# Fitting a minibinder to a Bacillus AsnC/Lrp protein

The surface this binder covers is mostly helical, with a patch of leucine, cysteine, tyrosine and valine bordered by acidic and polar side chains. It belongs to the target, a transcription regulator AsnC/Lrp ligand binding domain-containing protein from Bacillus. An 80-residue minibinder lays its strands across the patch.

Target sequence: MKNTVIQTKSAHMIGTENSVKETTTNSLQAILEIKVKEGQYQEFMGCILLETNIEFCYRVTGKTDFIAKIIIADLKELEEFVDNYSSVAQIVSNLIIFKTNTNFDLAEN

Starting binder sequence: SREEIKEQAVEAAKEEFKDEVDWDKIEVVQVYLLGKKNGKYLVAIYLSDNEEAAKGLDKLTVDGKEYFFIALKNFKPKNQ

All structures and binding outcomes here are computed, not measured. Each round mutates the working design, meaning the best binder so far, and is judged against it.

## Round 1

Q: Binder Leu60, on strand 3, rests against target Leu49 and Leu50. What does L60W do?

A: The variant is predicted to bind far more weakly and is set aside. It has no reliable position on the target, perhaps because tryptophan is too bulky for the leucine's place.

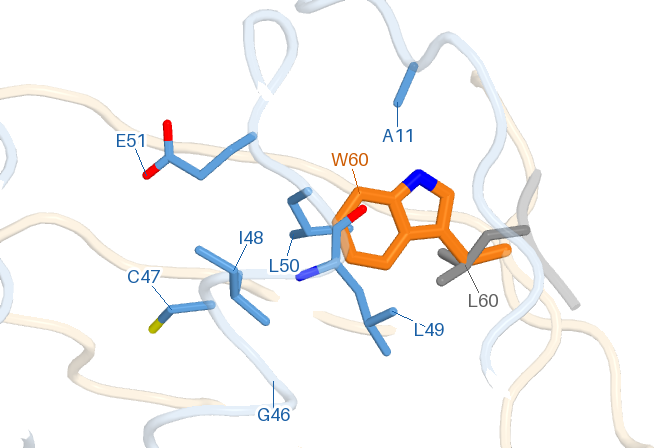
L60W near target Leu49 and Leu50, with the old side chain in gray, the new one in orange and target residues in blue. Dashes in these pictures mark polar contacts in a single prediction; the description keeps to bonds found in a majority of the models.

## Round 2

Q: On binder strand 1, Tyr32 contacts target Gln42, Glu43 and Gly46, while Leu33 only grazes that glutamate. How does Y32R/L33P fare?

A: Much weaker binding is predicted, so neither mutation stays. No dependable complex emerges. Losing the aromatic ring could be responsible, as could proline disrupting the strand's hydrogen bonding.

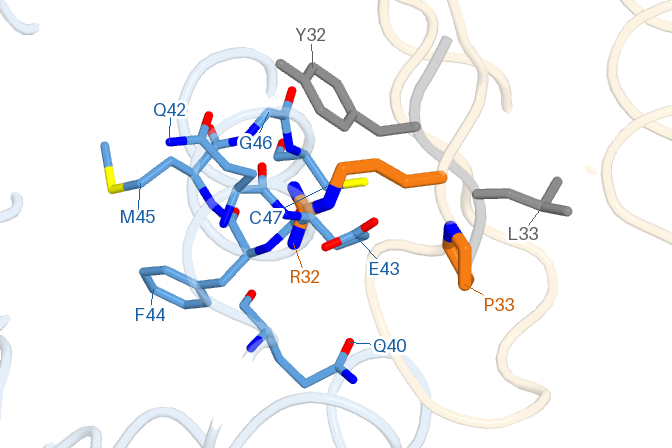
Y32R/L33P beside target Gln42, Glu43 and Gly46.

## Round 3

Q: Binder Leu34, on strand 1, nestles among target Glu43, Cys47, Tyr85 and Val88. Binder Leu72, on strand 4, brushes target Met13. What follows from L34I/L72R?

A: This pair is predicted to bind far more weakly and is dropped. The binder's placement becomes uncertain, and the effect of altered branching cannot be separated from that of the added charge.

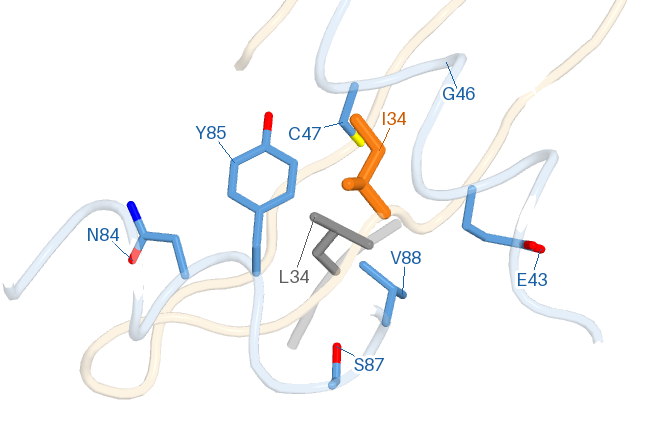
L34I among target Glu43, Cys47, Tyr85 and Val88.

## Round 4

Q: Binder Phe17, in helix 1, has no consistent target contact, while binder Lys36, on strand 1, touches target Asn84. What about F17L/K36I?

A: The prediction is weaker binding, and the starting design stays. The variant cannot be placed with confidence. Isoleucine may suit the polar asparagine poorly, or the binder's fold may miss its phenylalanine.

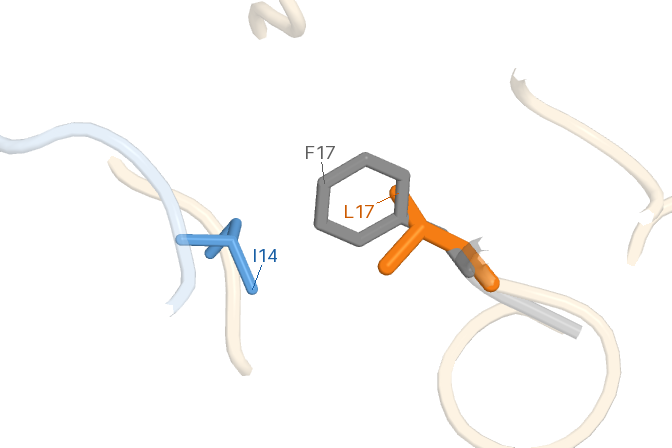
F17L with target Ile14.

## Round 5

Q: Neither Thr61 on binder strand 3 nor Asp63 in the following loop steadily touches the target. Does T61Y/D63L matter?

A: It does: the variant is expected to bind far more weakly and is discarded. No clear docking arrangement remains, and direct contacts do not explain the loss.

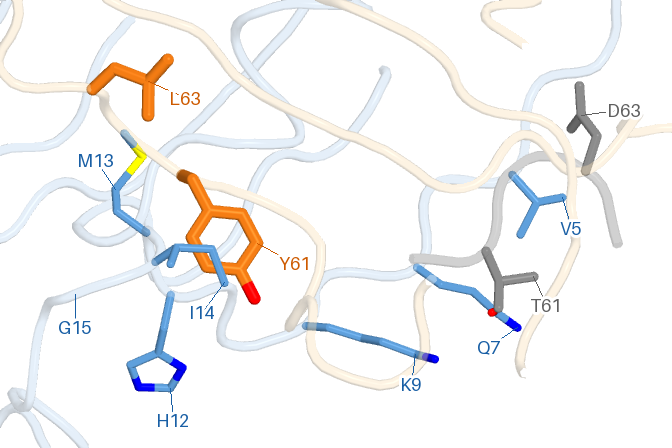
T61Y/D63L with target Lys9, His12 and Met13.

## Round 6

Q: Binder Leu57 lies in a loop without a regular partner on the target. What is the effect of L57M?

A: With methionine, the binder is predicted to bind more weakly, so leucine stays. The binder shifts, but the new side chain finds no steady contact either, leaving the cause unclear.

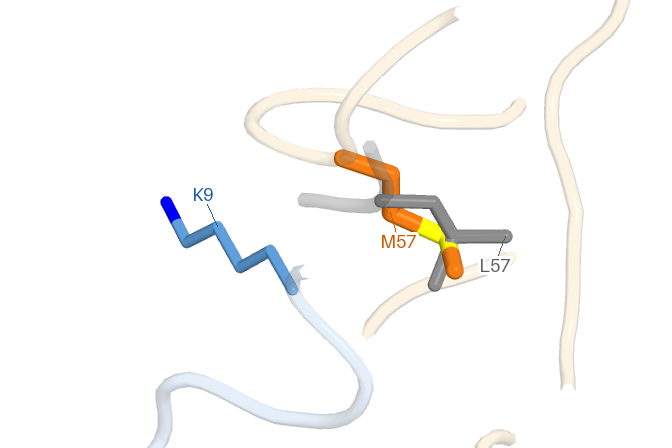
L57M with target Lys9.

## Round 7

Q: Binder Phe69, on strand 4, leans on target Leu50. What happens with F69I?

A: Predicted binding is far weaker, and the mutation is rejected. The modelled complex is unreliable. Isoleucine is still hydrophobic, so the ring's reach or flat shape is probably what counts.

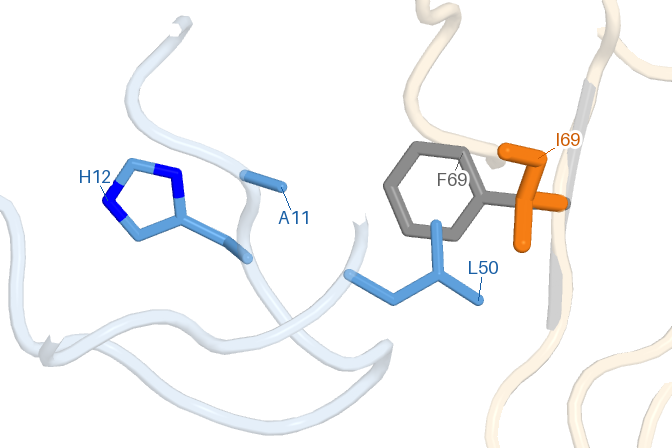
F69I near target Ala11, His12 and Leu50.

## Round 8

Q: Binder Ala44, on strand 2, sits against target Cys47 and Leu50. How does A44F compare?

A: It is predicted to bind much more weakly, and alanine remains. No convincing fit is found. The strand probably runs too close to the target helix here to admit a ring.

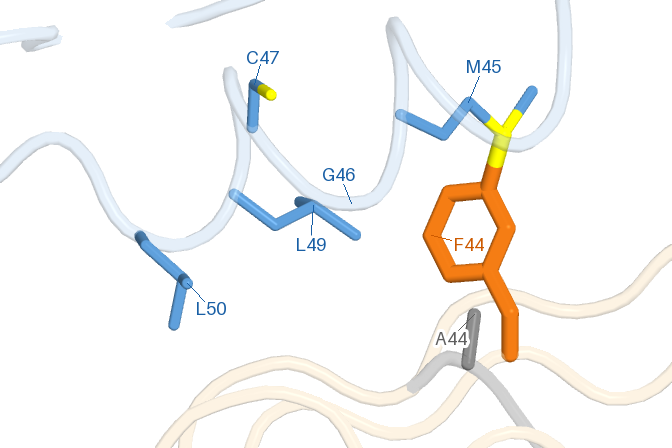
A44F facing target Gly46, Cys47 and Leu50.

## Round 9

Q: Binder Tyr32 covers target Gln42, Glu43 and Gly46. What does Y32I do by itself?

A: The isoleucine version is expected to bind far more weakly and is not kept. Its position on the target is unresolved. A flat ring can lie over the backbone that glycine leaves exposed, which a short, branched side chain may do poorly.

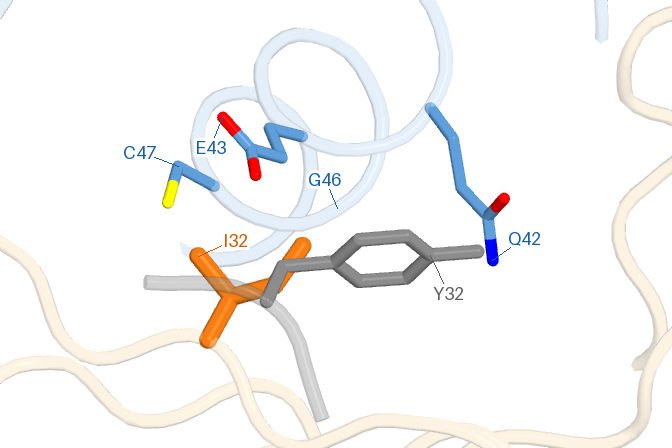
Y32I beside target Gln42, Glu43 and Gly46.

## Round 10

Q: Y32R/A44G replaces that same tyrosine and removes the binder methyl group that meets target Cys47 and Leu50. What is the result?

A: Far weaker binding is predicted, leaving the starting design in place. There is no trustworthy bound arrangement. Both mutations could cost packing, and glycine may loosen the strand, but neither can be singled out.

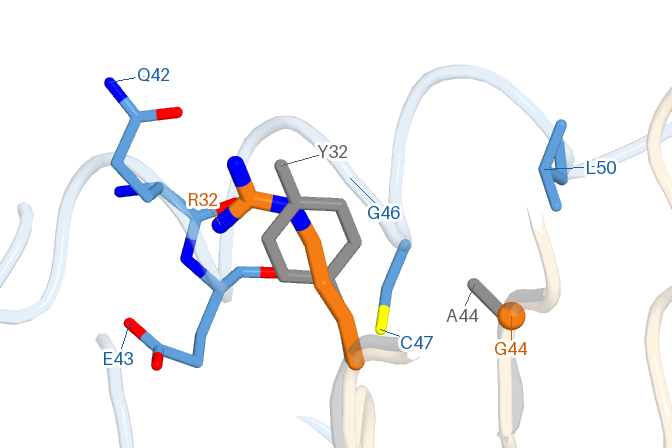
Y32R/A44G with target Gln42, Glu43, Cys47 and Leu50.

## Round 11

Q: Binder Ala71, on strand 4, touches target Leu50. What does A71F bring?

A: The variant is predicted to bind far more tightly and becomes the working design. Binder Phe71 reaches target Cys47 and Glu51 as well as Leu50. The binder repositions, and its Leu60 loses contact with target Leu49. The ring probably fills space that alanine leaves empty. The same substitution at binder position 44 has the opposite effect, so two alanines facing one leucine need not have equal room.

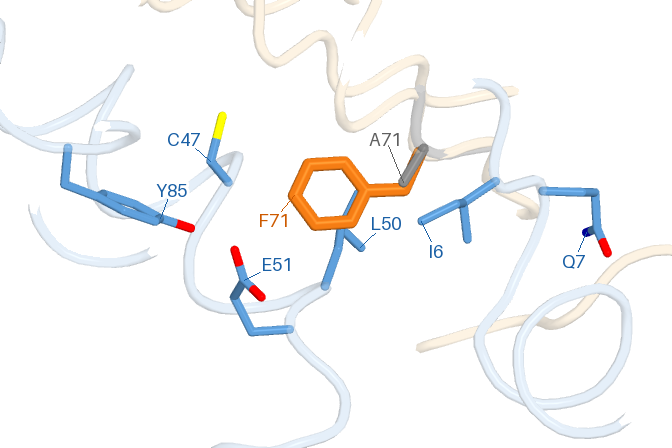
A71F among target Cys47, Leu50, Glu51 and Tyr85.

## Round 12

Q: In the working design, binder Leu60 and Phe69 both press on target Leu50. How does L60S/F69D fare?

A: The pair is predicted to bind far more weakly and is left behind. No well-defined complex forms. Serine and aspartate are probably poor companions for a leucine, especially if the charge is buried, though their separate effects are unknown.

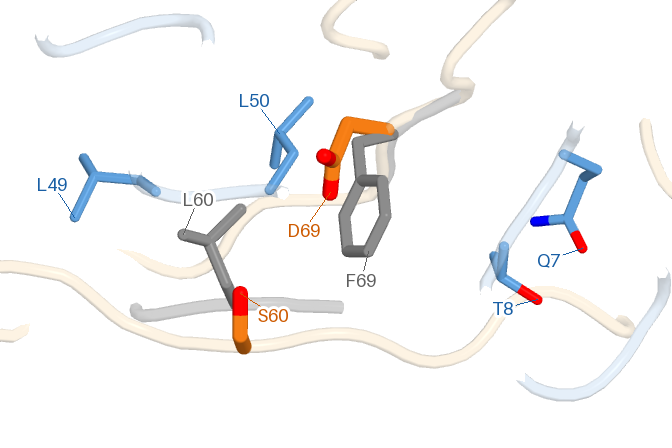
L60S/F69D near target Leu49 and Leu50.

## Round 13

Q: F69Y adds a hydroxyl to the binder ring that meets target Leu50. What changes?

A: Tighter binding is predicted, and F69Y joins A71F in the working design. The ring keeps its leucine contact, the binder shifts, and binder Tyr32 gains a hydrogen bond to target Gln42. The benefit may therefore be indirect, since the added hydroxyl shows no hydrogen bond to the target.

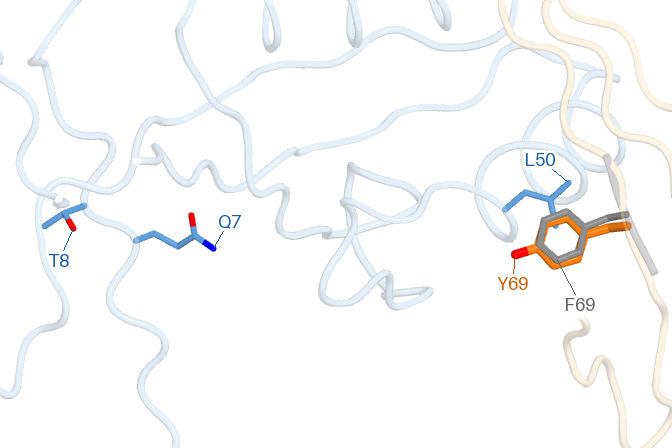
F69Y with target Gln7, Thr8 and Leu50.

## Round 14

Q: Binder Lys37, in a loop, forms a salt bridge with target Asp83. What does K37F do?

A: This binder is expected to bind much more weakly, so lysine is retained. The variant lacks a dependable placement. Phenylalanine cannot pair with a carboxylate, making the lost salt bridge a likely cause.

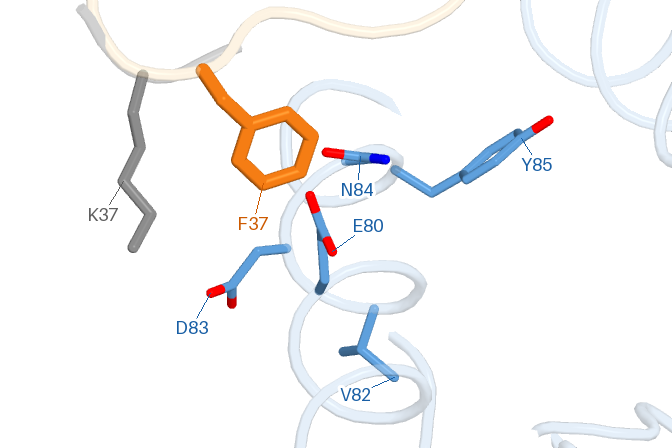
K37F near target Glu80, Asp83 and Asn84.

## Round 15

Q: Binder Leu34 contacts target Glu43, Cys47, Tyr85 and Val88, and binder Gly35 makes a backbone hydrogen bond to target Ser87. What comes of L34I/G35P?

A: The variant is predicted to bind more tightly, and both mutations enter the working design. Binder Ile34 keeps the same partners, while Pro35 preserves the hydrogen bond and also rests against the serine. As the binder resettles, its Leu72 meets target Thr4.

Proline may add contact and stiffen the backbone, but neither mutation is tested alone. L34I also appears in round 3, so its partner mutation or the surrounding design seems to matter.

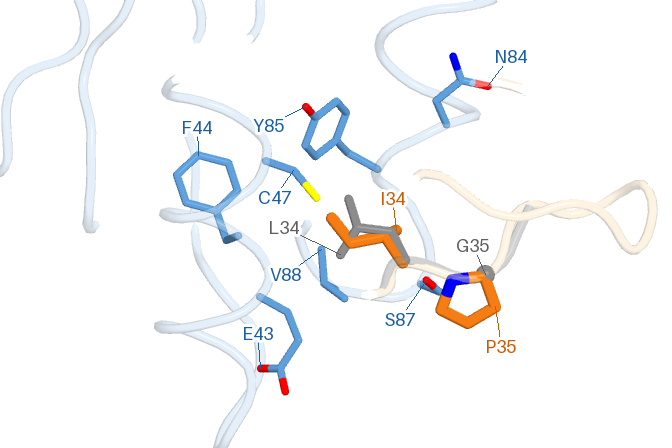
L34I/G35P beside target Glu43, Tyr85, Ser87 and Val88.

## Round 16

Q: Binder Tyr32 lies on target Gln42, Glu43 and Gly46 and hydrogen bonds to the glutamine. What happens when Y32F removes its hydroxyl?

A: Predicted binding is about the same, and tyrosine stays. Phenylalanine keeps the packing without the hydrogen bond, while the binder shifts and its Leu72 leaves target Thr4. Together with round 9, this suggests that the ring matters more than the hydroxyl.

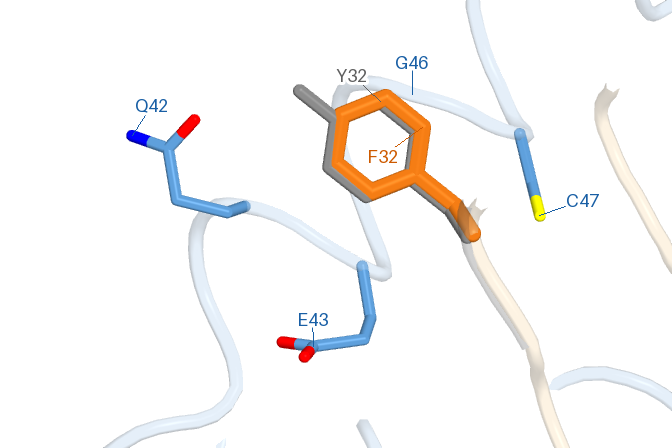
Y32F against target Gln42, Glu43 and Gly46.

## Round 17

Q: Binder Ile34 meets target Glu43, Cys47, Tyr85 and Val88, and binder Tyr69 now touches target Thr8 and Leu50. How does I34L/Y69V compare?

A: It is predicted to bind more weakly and is not adopted. Binder Leu34 has the same partners, but Val69 reaches only target Leu50. Binder Leu60 and Val62 also lose target Leu50 and Leu49, respectively. The missing ring is a plausible cause, consistent with round 7, although I34L may contribute.

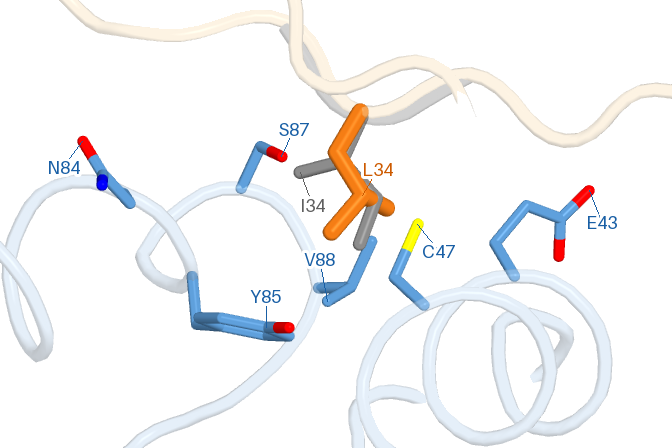
I34L among target Glu43, Cys47, Tyr85 and Val88.

## Round 18

Q: Binder Asp58, in a loop, rests on target Thr8. What does the charge reversal D58K do?

A: The variant is predicted to bind about as tightly, so the working design stands. The lysine just skims target Thr52, and binder Leu72 parts from target Thr4. Neither of the lost threonine contacts appears essential.

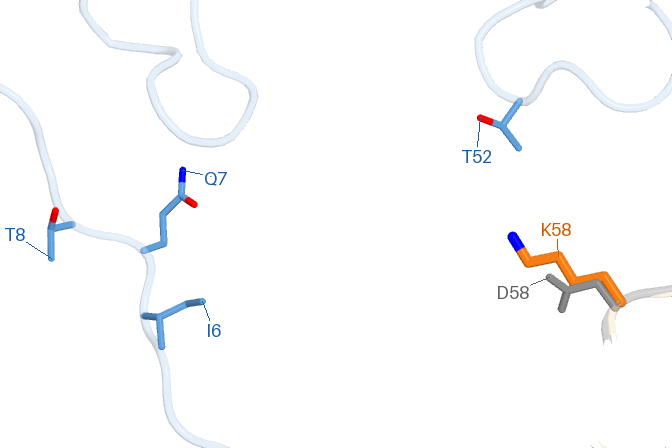
D58K with target Thr8 and Thr52.

## Round 19

Q: Binder Glu20, in helix 1, makes no lasting target contact. What is the effect of E20W?

A: Expected binding is essentially unchanged, and glutamate is kept. Tryptophan finds no steady partner either, which probably explains why its bulk adds nothing. Binder Leu72 again loses target Thr4 without evident cost.

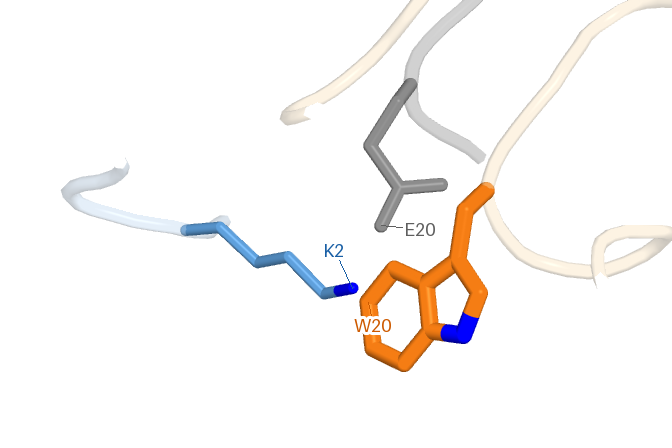
E20W with target Lys2.

## What this target wants from a binder

The best design of the series carries L34I/G35P/F69Y/A71F. It is predicted to bind far more tightly than the start, and its interface is modelled with confidence.

Final binder sequence: SREEIKEQAVEAAKEEFKDEVDWDKIEVVQVYLIPKKNGKYLVAIYLSDNEEAAKGLDKLTVDGKEYFYIFLKNFKPKNQ

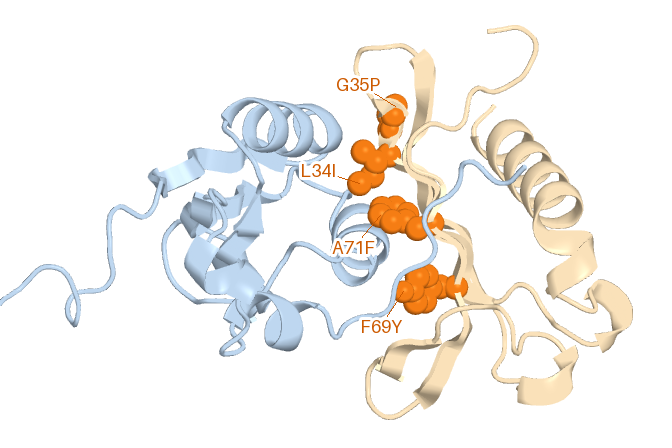
The whole final complex, with the target in pale blue, the binder in pale orange and the side chains changed by L34I/G35P/F69Y/A71F as orange spheres.

The predictions favor closely fitted hydrophobic cover for target Cys47 and Leu50. On the binder, this means phenylalanine at 71, the clearest single gain, and an aromatic ring at 69, preferably tyrosine. Beside them, small Ala44 and medium-sized Leu60 are favored over large rings.

Along binder strand 1, the favored pattern is tyrosine or phenylalanine at 32, lying over target Gly46, followed by the Ile34 and Pro35 pair against target Tyr85, Ser87 and Val88. At the rim, binder Lys37 and Lys73 pair with target Asp83 and Glu51, respectively, though only the first lysine is tested.

The predictions argue against crowding binder positions 44 and 60, replacing the rings at 32 and 69 with branched or charged side chains, and giving up the lysine at 37. Mutations confined to positions without steady target contact bring no predicted gain here, and some carry a cost, so such positions should not be assumed free to change.